Engineer: The target is the transcriptional repressor SdpR from Eubacteriales: MLLTKNLNYDIIHLDEYLNKVGDKLSIQQTLKAISDPSRREILDLLKSGAKTAGEIGQHFEATGATISHHLSVLKSAGLIIDEKKGKFIYYELNMTVFQEILSWITAFTGGDQNE

The starting design is a 74-residue minibinder: SEDEEEYKEMIKILIEAVKYFISMQKEELENLKKELKDPKVSGKDKKEIKRQIKKVKKIIKQLEKFLKQLEKAL

In silico complex, binder last:
């Protein structure tokens, strides 16, 4: 009952955030990008440093097109950034976005969770 | 209904994302604990590391509480 009301309030706040950010990342888009287990595996691989799409793909039985799609979704969600180094594009974690989502979750839940 | 289905899909999305954030924060906590034990870290830096450990522990508790609430909503 109370949790359901808080989650409905959360949805309303998400809409307000989208309006404030304009052309920037949406919290909902970022949460959806993280919710996929293959994309979480890609994020985990990038914890050790920047990698090319080929290096990432070595860890999956997926096609190169499938890996490129996941990277596009993660990049559009702001969770990774790319940098061209010579002939190749290297992808790395964007820790600023992770910190922004974390701040949203903690501010959102901390305000309504006092005893 | 379609509204209830969409609501539960969003909860499932949040559950998976919150689980990932918990794992990231627990990893950060372990890294900070290792850094605190490094004899090359100055006393001034140790004080800041201890402050960050407190902050990360609080965040983990908040995320774990939120996760429980999300799971009850399914």
């Amino acid at each position: 009952m109370l949790l359901t009301k808080n989650l409905n309030y959360d949805i309303i706040h998400l809409d307000e955030y989208l309006n404030k950010v304009g052309d920037k990342l949406s919290i909902q888009q970022t949460l959806k990008a993280i919710s996929d287990p293959s994309r979480r595996e890609i994020l985990d691989l990038l914890k050790s440093g920047a990698k090319t799409a080929g290096e990432i793909g070595q860890h999956f039985e997926a096609t190169g097109a499938t890996i490129s799609h996941h990277l596009s979704v993660l990049k559009s969600a702001g969770l990774i950034i790319d940098e061209k180094k010579g002939k190749f594009i290297y992808y790395e974690l964007n820790m600023t976005v992770f910190q922004e989502i974390l701040s949203w979750i903690t501010a959102f839940t901390g305000g309504d969770q006092n005893e | 209904s379609e509204d209830e289905e969409e609501y539960k899909e969003m909860i499932k999305i949040l559950i998976e994302a919150v689980k990932y954030f918990i794992s990231m924060q627990k990893e950060e906590l372990e890294n900070l604990k290792k850094e605190l034990k490094d004899p090359k870290v100055s006393g001034k830096d140790k004080k800041e590391i201890k402050r960050q450990i407190k902050k990360v522990k609080k965040i983990i508790k908040q995320l774990e509480k939120f996760l429980k609430q999300l799971e009850k909503a399914l």

Where does it sit?

Analyst: Its two helices lie against a helical, largely hydrophobic target surface that includes Ile11, Leu31, Ile34, Phe98, Leu102 and Ile105, along with charged Arg40, Asp44 and Lys47. All structures here are modelled, and the effects on binding are predicted from them rather than measured.

Engineer: With that design as the parent, what does Tyr20Lys do?

Analyst: Predicted affinity falls sharply. Tyr20, on the binder's first helix, rests against target Ile34, Arg40, Leu43 and Phe98 and hydrogen-bonds to Asp44. Lysine probably cannot replace that broad ring, though the variant has no reliable placement from which to read new contacts.

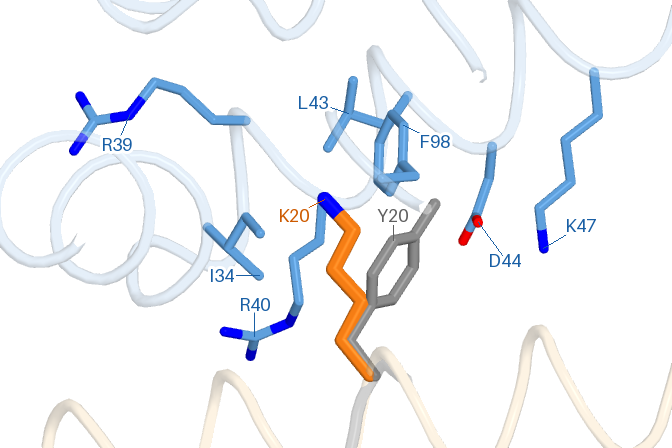
Tyr20Lys is overlaid on the parent's pose, with the old side chain gray, the new one orange, and target residues including Ile34, Arg40 and Asp44 blue. These views use one predicted model apiece and draw its polar contacts as dashes; the text counts only contacts that most of the models share.

Engineer: How about Met10Lys + Met24Val + Ile59Ala?

Analyst: Predicted binding is greatly reduced. In the parent, these residues meet target Gln28, Phe98 and Leu102, respectively. Lys10 and Ala59 hold no lasting contact, Val24 only grazes target Lys47, and binder Glu16 loses its salt bridge to Arg40. Lost nonpolar packing is a likely cause, but no single substitution can be blamed.

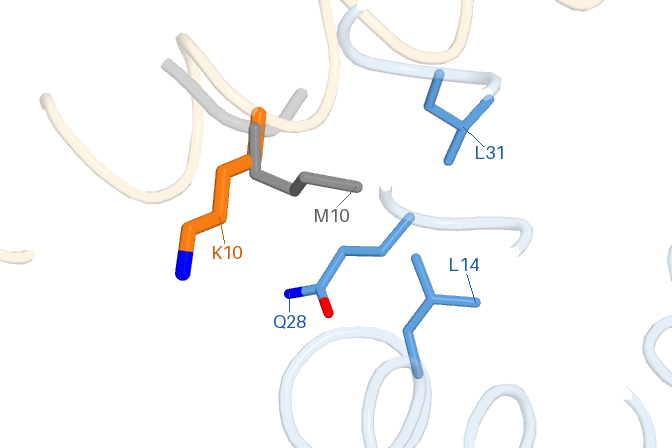
Met10Lys is shown with target Leu14, Gln28 and Leu31.

Engineer: And Leu70Tyr + Lys72His + Ala73Glu, at the end of the second helix?

Analyst: That variant is computed to be unfavorable. Tyr70 gains contact with target Leu7, Glu73 loses alanine's faint touch there, and position 72 stays off the interface. Binder Phe66 also leaves target Ile105, which may outweigh the gain.

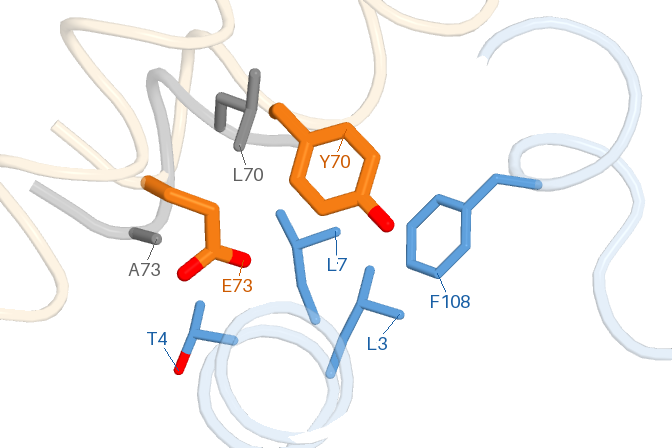
Leu70Tyr and Ala73Glu appear with target Leu3, Thr4, Leu7 and Phe108.

Engineer: What happens with Ala17Val, in the first helix?

Analyst: Predicted affinity rises, and this variant becomes the parent. Alanine contacts target Ile34, while valine reaches Leu31 as well. Its extra methyl groups plausibly fill hydrophobic space, enough to offset binder Phe21 losing contact with target Ile34 and Ile105.

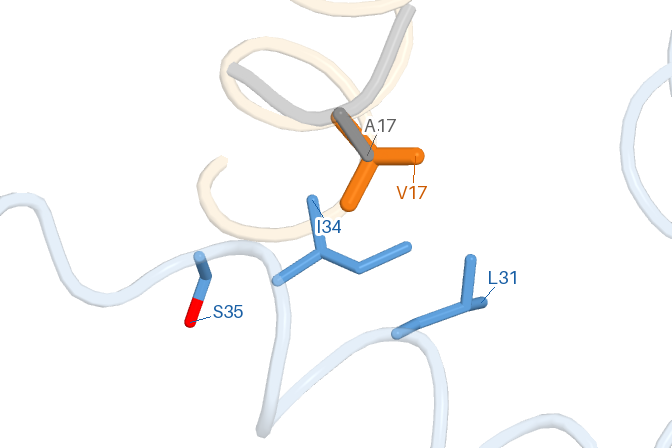
Ala17Val is shown with target Leu31, Ile34 and Ser35.

Engineer: What about Leu63Arg, in the second helix?

Analyst: It is computed to be strongly unfavorable. Leucine nestles against target Leu102 and Ile105, whereas arginine only skims them and the nearby threonines. Binder Met24 and Ile59 also lose their hydrophobic partners. A long, charged side chain seems poorly suited to this nonpolar patch.

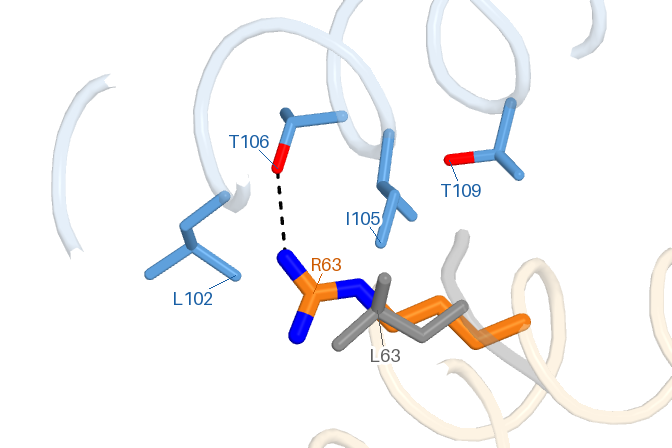
Leu63Arg appears with target Leu102, Ile105, Thr106 and Thr109.

Engineer: How does Glu2Met + Gln62Leu + Ala73Tyr fare?

Analyst: Predicted binding is improved, so all three join Val17 in the parent. Met2, in a loop, reaches target Asp15 and Leu18, where glutamate has no stable contact. Leu62 trades glutamine's contact with target Gly111 for Thr106, Thr109 and Gly110, including a backbone hydrogen bond to Thr109. Where alanine just brushes target Leu7, Tyr73 hydrogen-bonds to Asn8 and lies against Ile11 and Ile12. Binder Phe21 also regains target Ile105. The broader interface probably helps, but the credit cannot be divided.

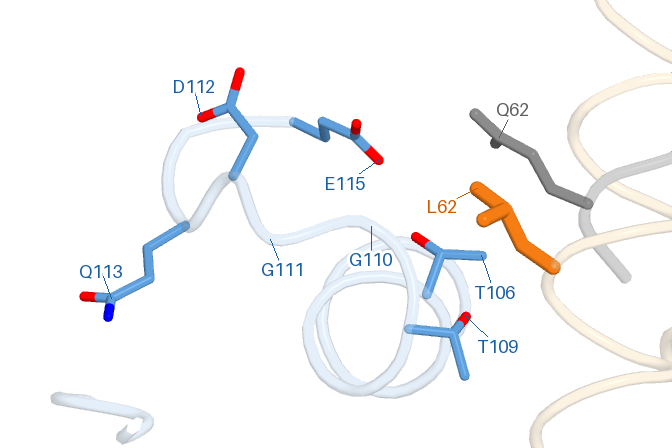
Gln62Leu is shown with target residues including Thr106, Thr109, Gly110 and Gly111.

Engineer: What does Tyr20Phe do?

Analyst: Predicted binding is essentially unchanged, and the parent keeps tyrosine. Phenylalanine loses the hydrogen bond to target Asp44 but still meets Ile34, Arg40 and Leu43. Together with the lysine result, this suggests that the ring matters more than its hydroxyl.

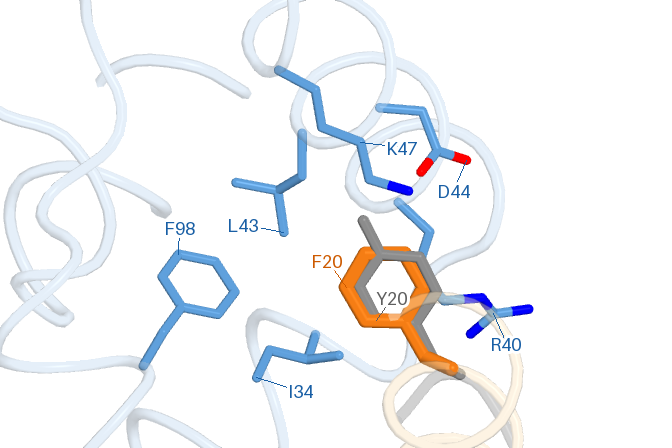
Tyr20Phe appears with target residues including Ile34, Arg40, Leu43 and Asp44.

Engineer: And Leu14Thr + Glu16Arg + Gln69Leu?

Analyst: Predicted affinity falls steeply. Binder Leu14 sits against the target's Leu14, Leu31 and Trp104, while the smaller, polar threonine scarcely reaches Leu31. Arg16 replaces the salt bridge to target Arg40 with a like charge. Position 69 exchanges packing against target Leu7 for a glancing touch on Phe108. Any of these could contribute.

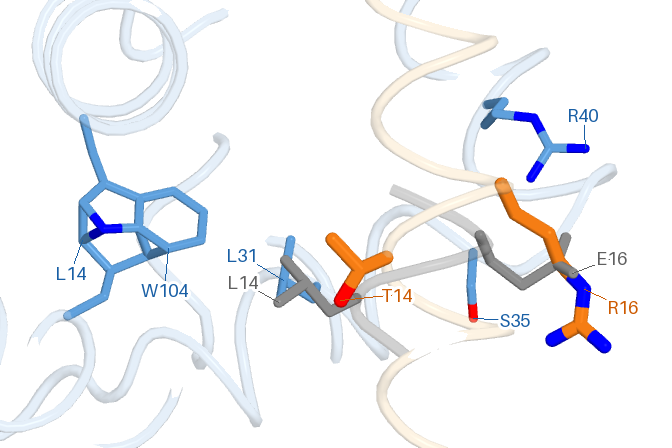
Leu14Thr and Glu16Arg are shown with target Leu14, Leu31, Ser35, Arg40 and Trp104.

Engineer: What about Leu14Ile alone?

Analyst: Predicted affinity holds about level, so leucine stays. Isoleucine keeps target Leu14 and Leu31 but misses Trp104, while binder Met10 picks up Leu31. A hydrophobic side chain of equal size apparently serves as well.

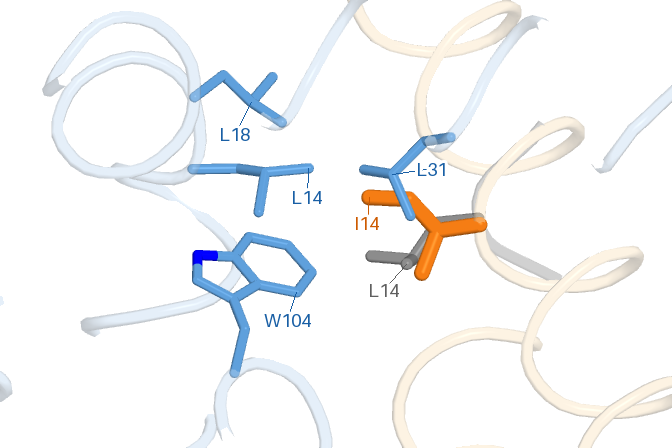
Leu14Ile appears with target Leu14, Leu18, Leu31 and Trp104.

Engineer: How does Tyr7Lys, early in the first helix, compare?

Analyst: It leaves predicted binding about the same and is not retained. Tyrosine lies against target Ile11 and Ile12 and hydrogen-bonds to the Ile11 backbone. Lysine gives up that packing but bonds to the Ile12 backbone, which may compensate.

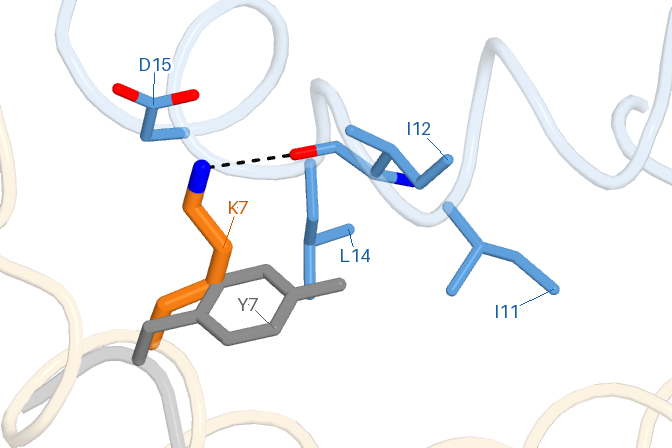
Tyr7Lys is shown with target Ile11, Ile12, Leu14 and Asp15.

Engineer: What comes of Ile13Val + Glu16Val + Phe66Tyr?

Analyst: The combination is computed to be highly unfavorable. The shorter Val13 keeps target Leu31 and Ser35 but loses Lys32. Val16 touches Ser35 and cannot form the Arg40 salt bridge. Tyr66 keeps target Ile105, Phe108 and Thr109 but loses Leu7 and Ile11, perhaps because its hydroxyl fits poorly among nonpolar groups. Their separate costs are unknown.

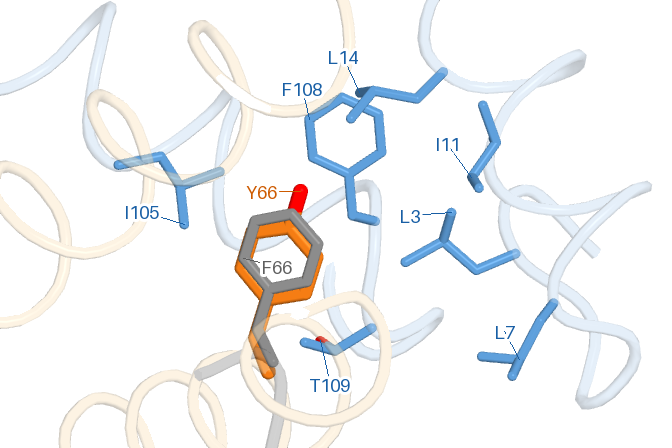
Phe66Tyr appears with target residues including Leu7, Ile11, Ile105 and Phe108.

Engineer: And Tyr7Arg + Leu62Gln + Lys68Ala?

Analyst: Predicted binding is roughly unchanged, and the parent stands. Arg7 keeps target Ile12 but loses Ile11, Gln62 keeps only target Thr106, and position 68 has no lasting contact either way. This hints that Leu62 is not essential to the earlier gain, although new contacts elsewhere could mask a loss.

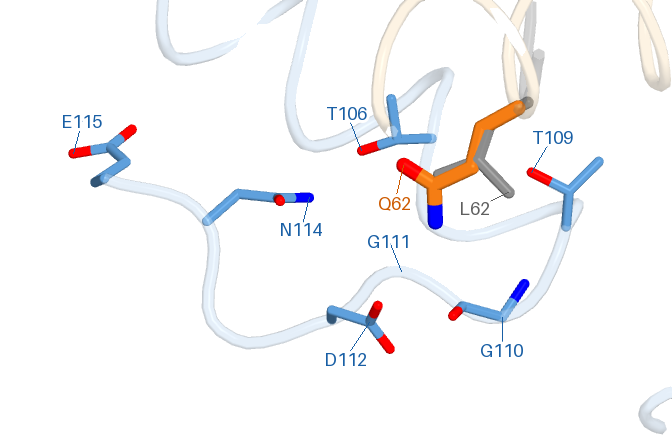
Leu62Gln is shown with target residues including Thr106, Thr109 and Gly110.

Engineer: What does Phe66Thr do?

Analyst: Predicted binding is reduced. From the second helix, phenylalanine spans target Leu7, Ile11, Ile105, Phe108 and Thr109, while threonine reaches only Thr109. Binder Tyr7 and Leu14 lose contacts too. The ring seems to bridge two stretches of the target that a small side chain cannot.

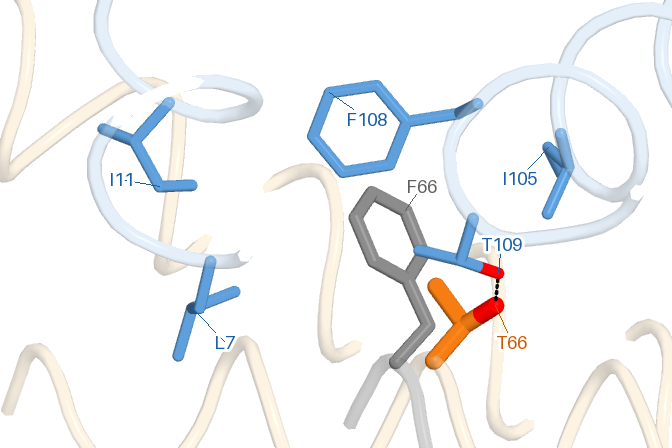
Phe66Thr appears with target Leu7, Ile11, Ile105, Phe108 and Thr109.

Engineer: How about Leu14Ala?

Analyst: There is a large fall in predicted affinity. Alanine keeps none of leucine's packing with target Leu14, Leu31 and Trp104. The binder shifts, and its Met2 and Tyr7 lose contacts. Since isoleucine is tolerated, hydrophobic bulk here probably helps seat the first helix.

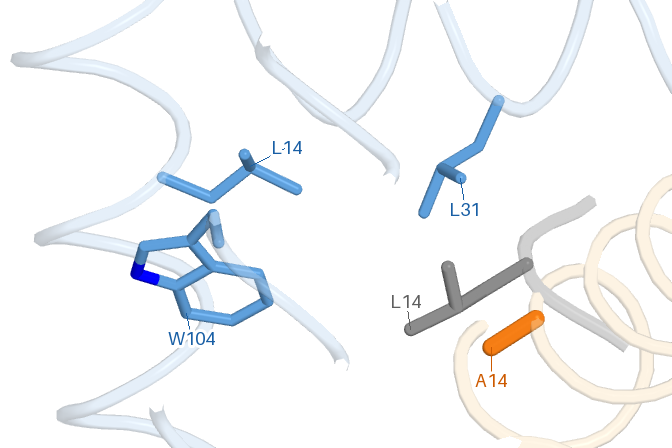
Leu14Ala is shown with target Leu14, Leu31 and Trp104.

Engineer: And Tyr7Phe?

Analyst: Predicted affinity barely moves, so tyrosine remains. Phenylalanine still covers target Ile11 and Ile12 but lacks the hydroxyl that bonds to the backbone, suggesting that bond is dispensable.

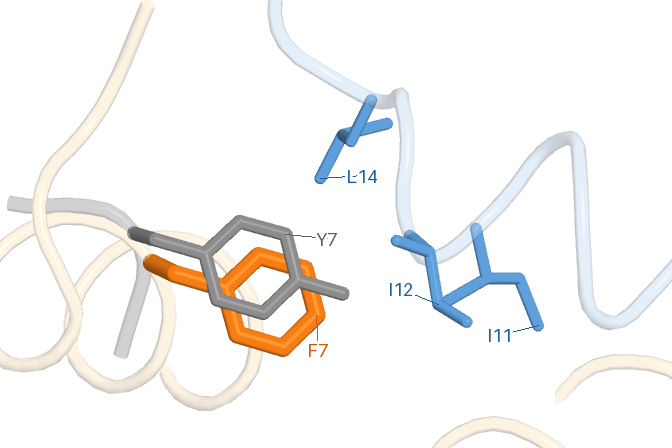
Tyr7Phe appears with target Ile11, Ile12 and Leu14.

Engineer: What happens with Tyr7Ile + Glu16Asp + Val17Ile?

Analyst: Predicted binding is much reduced. Ile7 loses tyrosine's hold on target Ile11 and Ile12. Asp16 keeps the negative charge but seems too short for the salt bridge, hardly reaching target Arg40. Ile17 meets target Leu31 and Ile34 as valine does, so its contacts reveal no penalty. Binder Leu14 and Leu62 also lose packing, and the cause cannot be narrowed to one substitution.

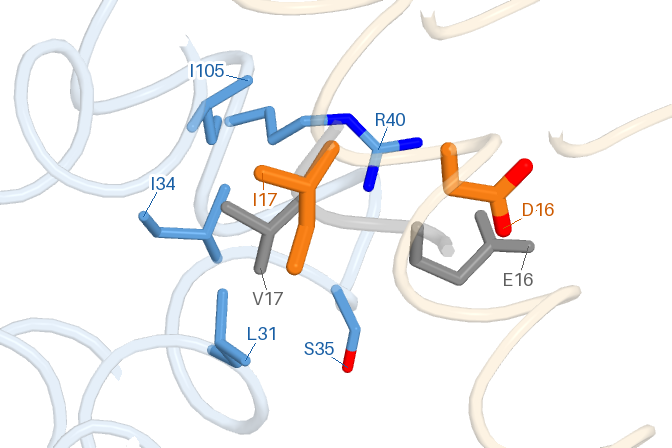
Val17Ile and Glu16Asp are shown with target Leu31, Ile34, Ser35, Arg40 and Ile105.

Engineer: Which design is best overall?

Analyst: The one carrying Glu2Met + Ala17Val + Gln62Leu + Ala73Tyr. Its predicted binding is greatly improved over the start, and its interface is modelled with confidence.

Its sequence is: SMDEEEYKEMIKILIEVVKYFISMQKEELENLKKELKDPKVSGKDKKEIKRQIKKVKKIIKLLEKFLKQLEKYL

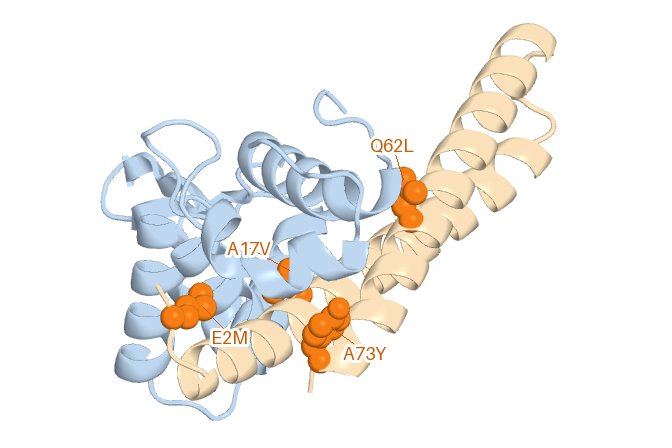
The whole final complex shows the target in pale blue, the binder in pale orange, and side chains that differ from the start as orange spheres.

Engineer: What does this target want from a binder?

Analyst: The predictions favor well-fitted hydrophobic side chains on both binder helices. On the first, that means leucine or isoleucine at 14, valine at 17 against target Leu31 and Ile34, and an aromatic ring at 20. On the second, it means Leu63 against target Leu102 and Ile105, and Phe66 reaching from target Leu7 to Phe108. Binder Met2, Leu62 and Tyr73 are favored as a group, while position 7 accepts aromatic or long basic residues.

Binder Glu16 looks worth keeping opposite target Arg40, though every variant replacing it carries other substitutions too. The predictions argue against lysine at 20, arginine at 63, and small side chains at 14 or 66.